The binder covers a surface of the PTS glucose transporter subunit IIA from Paenibacillus psychroresistens where hydrophobic strand residues lie among polar and charged loops. It is a nanobody (VHH), numbered sequentially along its chain rather than by an antibody scheme. All structures and outcomes here are computed predictions, and none comes from an experiment.

Target: MGMKQTIAIASPLSGEVIRLEQVPDQAFALKHMGDGVAIIPTNGRLLAPFDGIVLHLVSTKHAIIIQHASGLQLLVHFGLNTVGLQGDGFIAHVANGDQVSAGQLMMEIDLEYIQSLGYSTWTPIVVANEDYRVEIDSDYKTVLAGDSGMMNVVLPV

Starting design: QVQLVESGGRLVQTGGSLRLSCAASGDISSIAAMGWFRQAPGKEREFVAAIRLRSGRTYYADSVAGRFTISRDNAKNTVALQMNSLKPEDTAIYYCAASPFPNAIFLEPYWGQGTQVTVSS

A model of the two together, with the target as the first chain:
Amino acid sequence: MGMKQTIAIASPLSGEVIRLEQVPDQAFALKHMGDGVAIIPTNGRLLAPFDGIVLHLVSTKHAIIIQHASGLQLLVHFGLNTVGLQGDGFIAHVANGDQVSAGQLMMEIDLEYIQSLGYSTWTPIVVANEDYRVEIDSDYKTVLAGDSGMMNVVLPV
Amino acid sequence: QVQLVESGGRLVQTGGSLRLSCAASGDISSIAAMGWFRQAPGKEREFVAAIRLRSGRTYYADSVAGRFTISRDNAKNTVALQMNSLKPEDTAIYYCAASPFPNAIFLEPYWGQGTQVTVSS
Repeated sequence: MGMKQTIAIASPLSGEVIRLEQVPDQAFALKHMGDGVAIIPTNGRLLAPFDGIVLHLVSTKHAIIIQHASGLQLLVHFGLNTVGLQGDGFIAHVANGDQVSAGQLMMEIDLEYIQSLGYSTWTPIVVANEDYRVEIDSDYKTVLAGDSGMMNVVLPV
Repeated sequence: QVQLVESGGRLVQTGGSLRLSCAASGDISSIAAMGWFRQAPGKEREFVAAIRLRSGRTYYADSVAGRFTISRDNAKNTVALQMNSLKPEDTAIYYCAASPFPNAIFLEPYWGQGTQVTVSS
């Protein structure tokens, strides 16, 4: 009667959930950054996917790592090659070390502006823990920010 | 406040070999990954190789796989890049990178100053 631990990840963004392998960036598609999904976003309001702590909001604001109470670290990377924006197009409402509640607005991302500068808005969402061997379970469907069931992260007991 | 110092870059002939080294100092207890990037004139900085310091797991860009080997040095806080079968297109400034998060070396690493590798035809 071995039971695997499952951590439900609500969607941080509205959009279409796609397979990570579809992302045109080899670091993500080959899972060098971790396993997960990606979202093609329709809205730039980024909500906390669970209660947790902002472990690392990068200084250029193009990526954030949020830690769940279980220790799971979720990396949300806003767009592709978007470090090049140097923070332009991103508004942070949280800082490193902050506690967040599920559904709390964390970031505003100006999708139209970013696209106008030639950047992709496709947003990988991956488990960043080195020690975790995870199974990702997702229906790869269209979601609204805050929707349950974007993906489940299955951990061995 | 991590400081990274690369060494070993020089002029070599096509087909030759070269070993780069990178020493980390400062607040190094939190570093989880180290790696190498390179930048040729007029091009963007590109990933070369990375190693996870805890697990030893290595990753390589397709362009260098089978020719380059990243390893961590027994001297602690150092990594090396063994570069074999060098080609003129390997000419670049090679930058050491380090990150406190194992997967975040591609996000916001600490950078070294770089070491020039020139491969002559």

Initially, the binder's CDR3 lies across the target's L55, A63, I65 and L75 and the neighboring M33, S59 and A128. Its CDR2 meets the target's H32 and the acidic pair E130 and D131. Each design makes one change to the working design, the best so far, and is compared with it.

## Design 1: R54H

R54H in CDR2 is computed to be strongly favorable. The arginine formed a salt bridge with target D131, whereas the histidine makes no steady contact. Binder R57 takes over that bridge and no longer sits near the like-charged target R133. Binder N103 also gains packing on target G34 and moves a backbone hydrogen bond from M33 to N129. The benefit probably comes from this rearrangement, and H54 is carried forward.

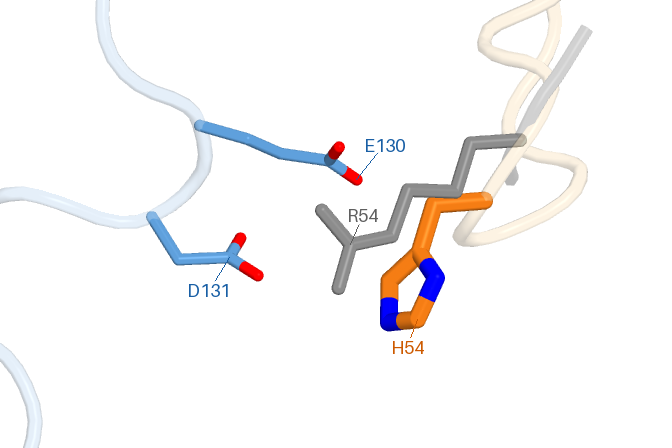
R54H beside target E130 and D131, with the old side chain gray, the new one orange and target residues blue. In every panel, a dashed line is a polar contact in that particular model; the text goes by what most predictions agree on, which may be fewer bonds.

## Design 2: E108L

The predicted effect of E108L in CDR3 is strongly negative. The glutamate hydrogen-bonds to target H56 and S59, including the S59 backbone, and rests against V58. Leucine's side chain cannot form hydrogen bonds, and no reliable binding arrangement emerges.

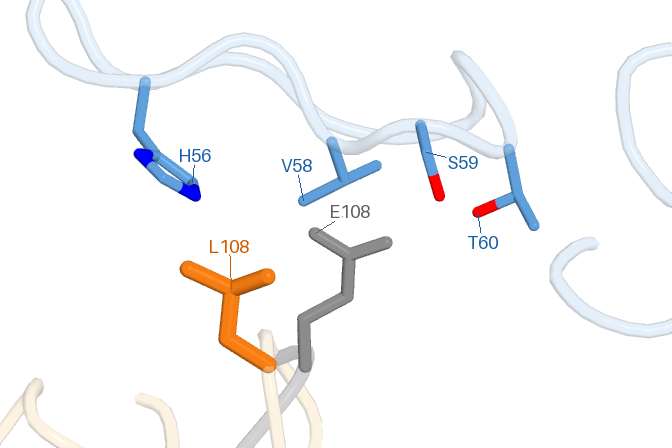
E108L with target H56, V58, S59 and T60.

## Design 3: N103R

With N103R in CDR3, the nanobody is a poorer predicted binder. Both side chains lie against target M33, G34 and A128, but the asparagine's hydrogen bonds to the A128 and N129 backbone give way to one with the K31 backbone. A short amide seems to suit this spot better than a long, charged side chain.

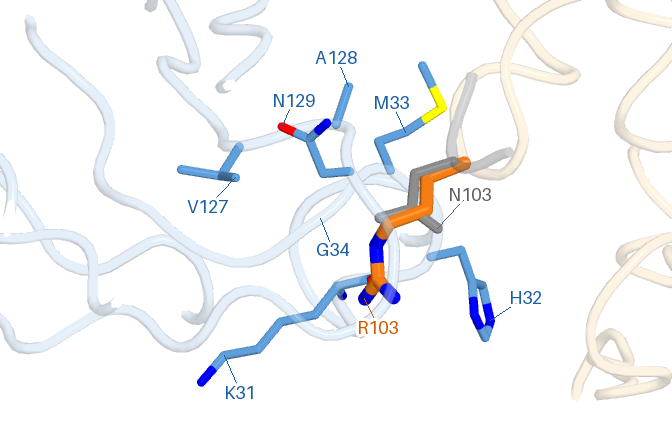
N103R among target K31 to G34 and V127 to N129.

## Design 4: L107S

L107S in CDR3 is computed to be highly unfavorable. The leucine sits on the hydrophobic target residues V58 and I65, and with serine the binder cannot be placed with confidence. A small, polar side chain probably leaves this patch poorly covered.

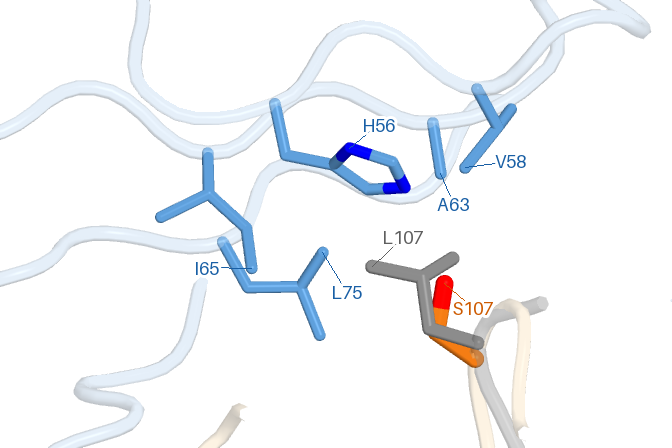
L107S overlaid on the working design's pose, with target V58, A63, I65 and L75.

## Design 5: E108S

E108S gives a much poorer predicted binder, and its position on the target is uncertain. Serine can hydrogen-bond, but it is uncharged and probably too short to span target H56 and S59 as the glutamate does.

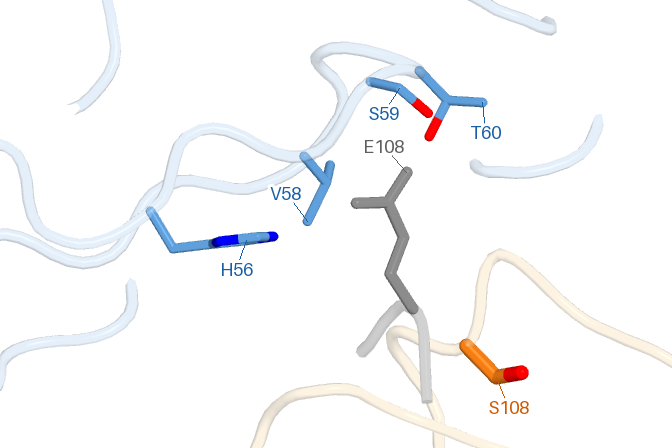
E108S near target H56, V58 and S59.

## Design 6: E108A

For E108A, the predicted effect is strongly negative. Alanine removes the carboxylate that engages target H56 and S59, and again no dependable pose is found. Together with leucine and serine, this suggests that the position needs both reach and hydrogen-bond acceptors.

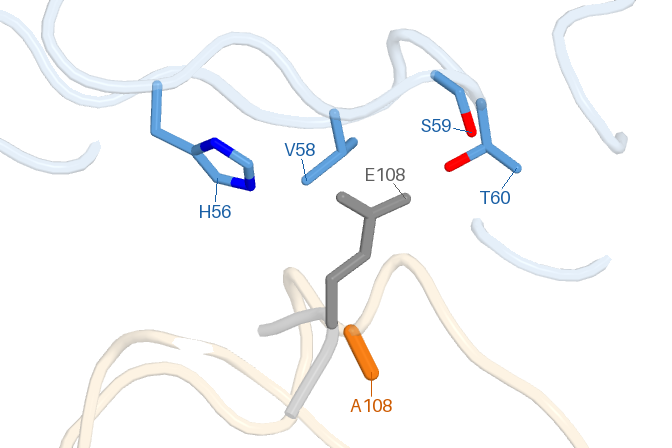
E108A alongside target H56, V58 and S59.

## Design 7: L107F

L107F is computed to be very unfavorable. Where leucine touched target V58 and I65, phenylalanine lies against M33, A63, L75 and H77, and binder N103 loses contact with target G34. Hydrophobicity alone appears insufficient here, perhaps because the larger, flat ring fits the patch less well.

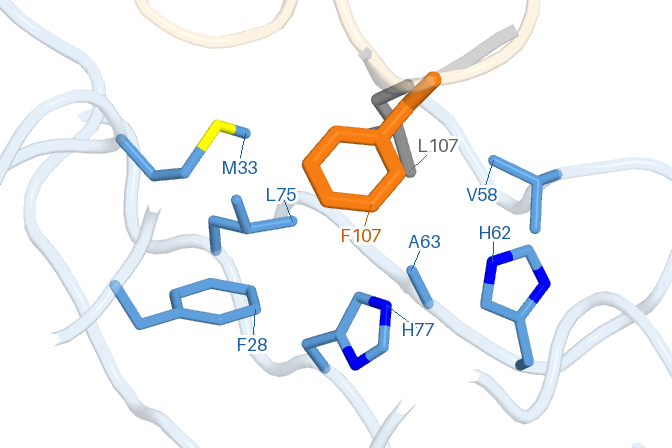
L107F amid target M33, V58, A63, L75 and H77.

## Design 8: F101M

F101M in CDR3 yields a poorer predicted binder. Methionine keeps the phenylalanine's contacts with target L55, H56 and I65. However, binder R57 loses its bridge to target D131, and binder N103 leaves target G34 and N129 for the M33 backbone. New contacts, from binder D62 to target Q26 and binder F106 to target H32, do not compensate. The rigid ring may help hold CDR3 in place.

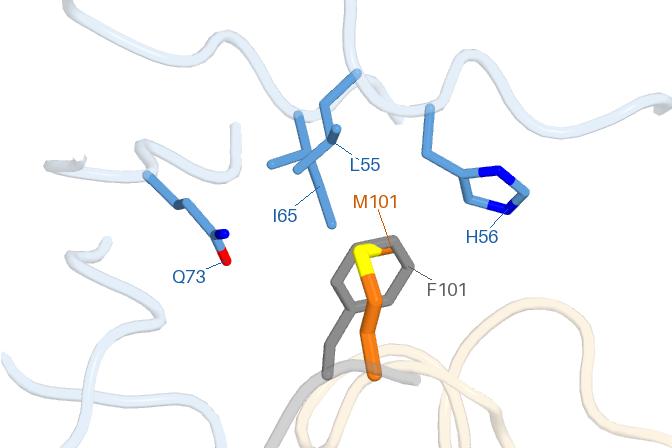
F101M against target L55, H56, I65 and Q73.

## Design 9: P100R

The predicted effect of P100R in CDR3 is positive. Proline had no steady contact, while arginine donates a hydrogen bond to target H56. Binder F101 also extends its packing to target Q73, although binder N103 loses its bond to the target's A128 backbone. The long side chain plausibly helps by reaching a polar partner from an unused position. R100 joins the working design.

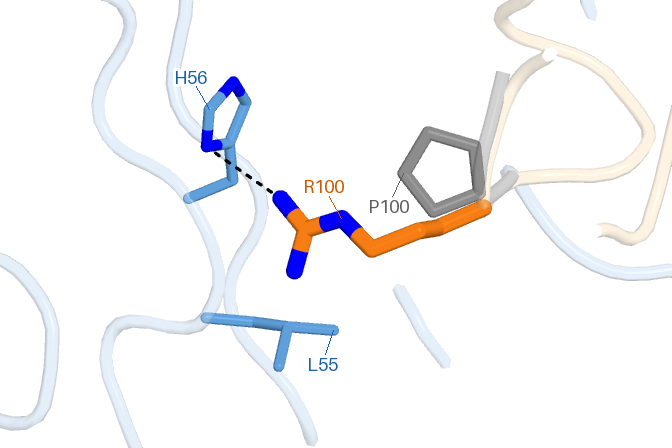
P100R next to target L55 and H56.

## Design 10: F106L

F106L in CDR3 makes a far poorer predicted binder. Both residues touch target M33, so the local contacts do not explain the result. Elsewhere, binder R52 loses its hydrogen bond to the target's H32 backbone, and binder F101 leaves target L55 and Q73, while binder F47 gains contact with target H32. The aromatic ring may support the wider interface.

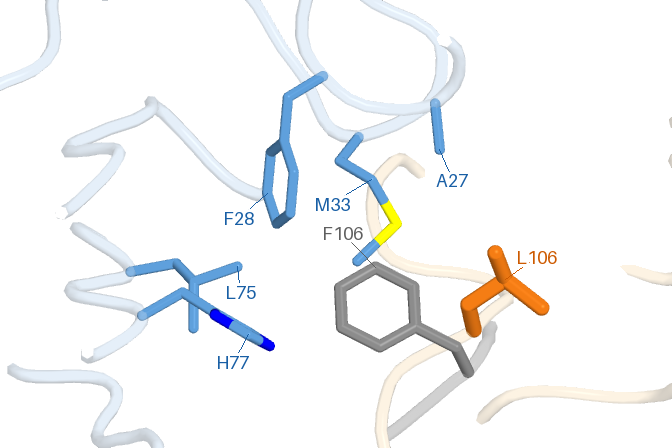
F106L with target A27, F28, M33, L75 and H77.

## Design 11: P102A

P102A in CDR3 is computed to be favorable. Proline rested on target N129 and E130. Alanine keeps the E130 contact and forms a backbone-to-backbone hydrogen bond with target A128. Replacing proline frees a backbone NH and relaxes the loop's geometry, either of which could allow this pairing. The working design now includes A102.

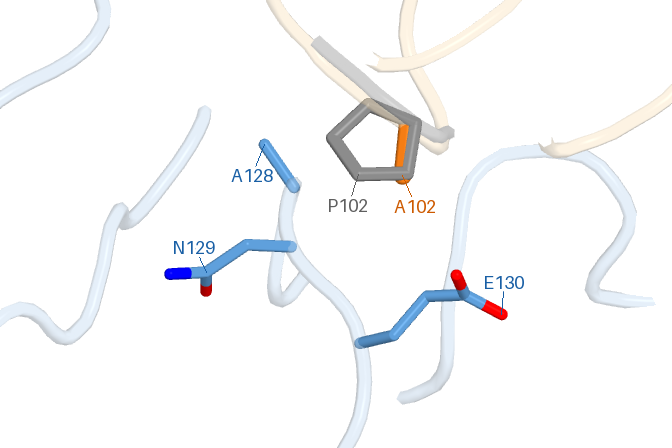
P102A beside target A128, N129 and E130.

## Design 12: N103R

Tried on this updated working design, N103R has a strongly negative predicted effect. The asparagine now hydrogen-bonds to the backbone of target V127 and pairs its own backbone with A128. Arginine preserves the packing but bonds to the target's K31 and N129 backbone instead, and binder A102 also loses its bond to target A128. Disrupting this pairing may explain why the cost is greater than before.

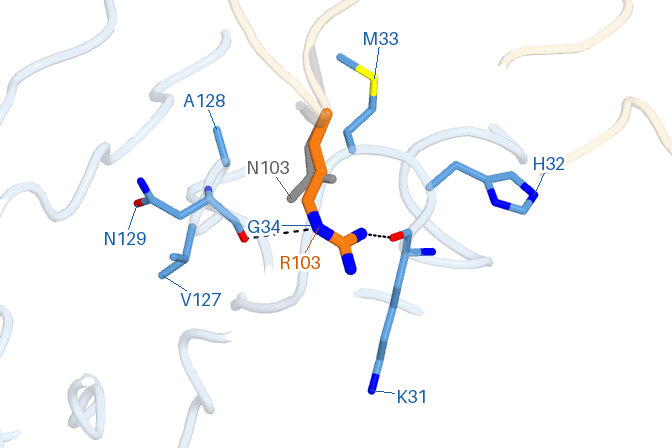
N103R between target K31 to G34 and V127 to N129.

## Design 13: N103L

N103L is computed to be unfavorable. Leucine lies against target M33, A128, N129 and E130 but makes none of the asparagine's hydrogen bonds. Binder A102 loses its bond to target A128 and binder F101 leaves target Q73, although binder R57 gains a bridge to target D131. As with arginine, packing seems unable to replace the amide's fit to the target backbone.

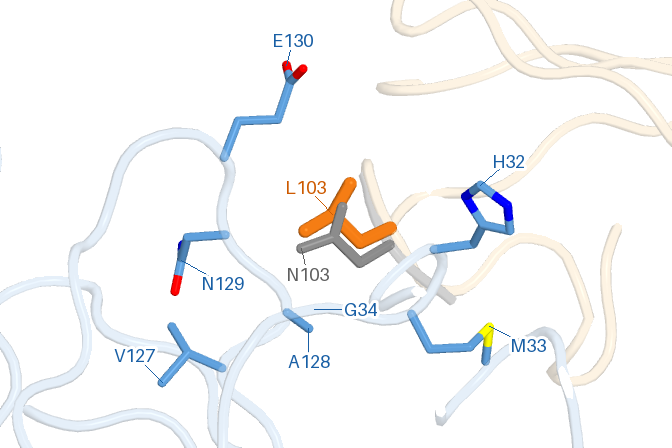
N103L with target M33, G34 and V127 to E130.

## Design 14: L107E

The L107E design is a much poorer predicted binder. Leucine, now packed against target V58, A63 and L75, gives way to a glutamate that hydrogen-bonds to H62. Binder R57, R100 and F101 lose their respective contacts with target E130, H56 and Q73. Like serine, glutamate is probably too polar for this patch.

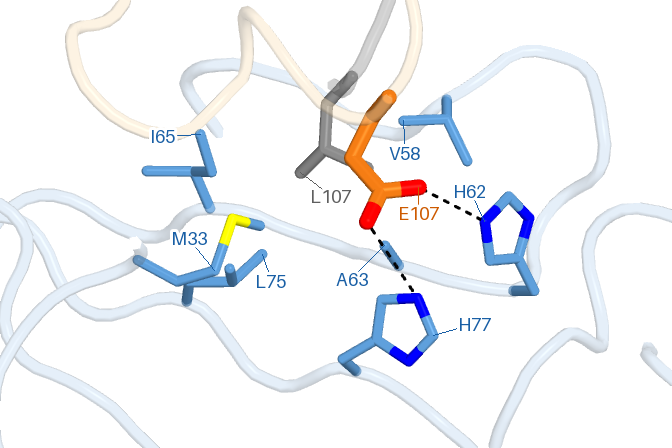
L107E near target V58, H62, A63 and L75.

## Design 15: F101L

F101L has a large negative predicted effect. Leucine keeps target L55 and H56 but loses I65 and Q73, and the binder shifts on the target. Binder R57, R100 and A102 lose their bonds to target E130, H56 and A128, respectively, despite new CDR3 contacts around target H32 and M33. Leucine apparently cannot match the ring's broad coverage.

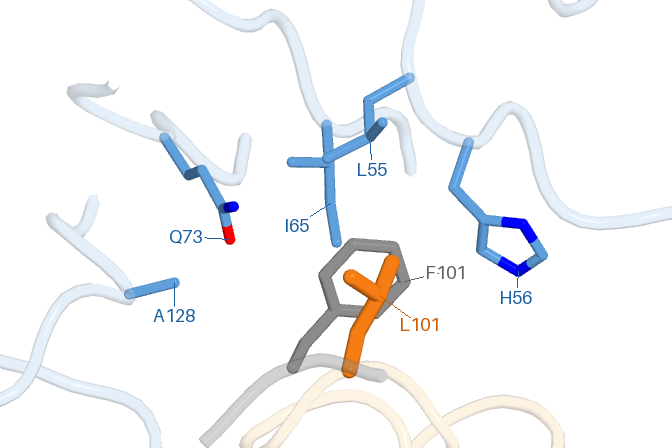
F101L by target L55, H56, I65 and Q73.

## Design 16: F101Q

F101Q is computed to be strongly unfavorable. Glutamine touches target L55 and I65 and hydrogen-bonds to H56, but loses Q73, and the pose moves. Binder R100 loses its bond to target H56, and binder A102 leaves target A128 and E130, while binder N103 and L107 gain contacts with target M33. As with methionine and leucine, removing the ring seems to unsettle the surrounding interface.

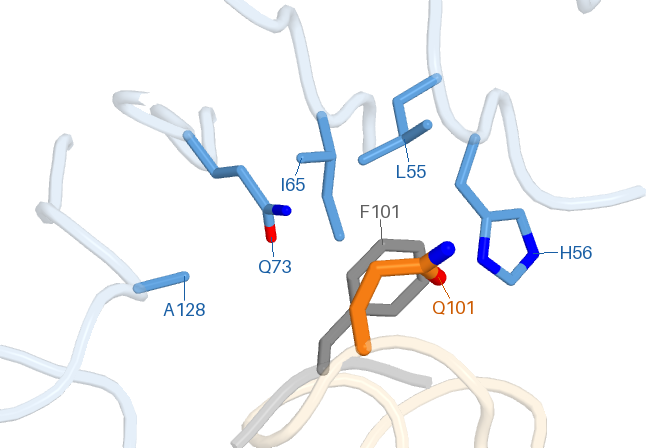
F101Q with target L55, H56, I65 and Q73.

## What the predictions favor

Design 11, which combines R54H, P100R and P102A, is the best overall. It is a far better predicted binder than the starting design, and its interface is modelled with confidence.

Final design: QVQLVESGGRLVQTGGSLRLSCAASGDISSIAAMGWFRQAPGKEREFVAAIRLHSGRTYYADSVAGRFTISRDNAKNTVALQMNSLKPEDTAIYYCAASRFANAIFLEPYWGQGTQVTVSS

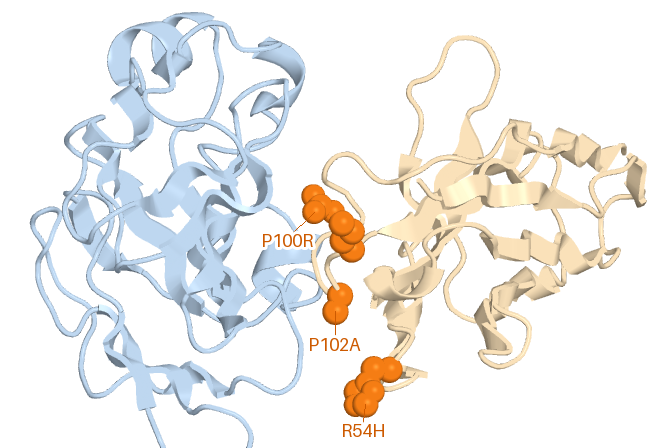
The whole final complex, with the target pale blue, the binder pale orange and side chains that differ from the start as orange spheres.

The predictions favor a CDR3 that covers the target's hydrophobic surface with side chains of particular shapes. Binder position 101 prefers phenylalanine over target L55, H56, I65 and Q73, position 106 phenylalanine against A27 and M33, and position 107 leucine on V58, A63 and L75.

Around this core, the favored binder residues supply well-placed hydrogen bonds. E108 engages target H56 and S59, R100 also reaches H56, and A102 and N103 pair with the target backbone at V127 and A128. In CDR2, binder R52 and Y59 meet target H32, and binder R52, S55 and R57 meet target E130, though these positions were not varied. Binder position 54 does better with histidine than arginine, even without a steady contact.

The changes predicted to weaken binding, and so to avoid, are removing the ring at binder position 101 or 106, placing a polar or aromatic residue at 107, replacing the amide at 103 with arginine or leucine, and losing the carboxylate at 108. Proline is also less favored than arginine at 100 and alanine at 102, where the target offers hydrogen-bond partners.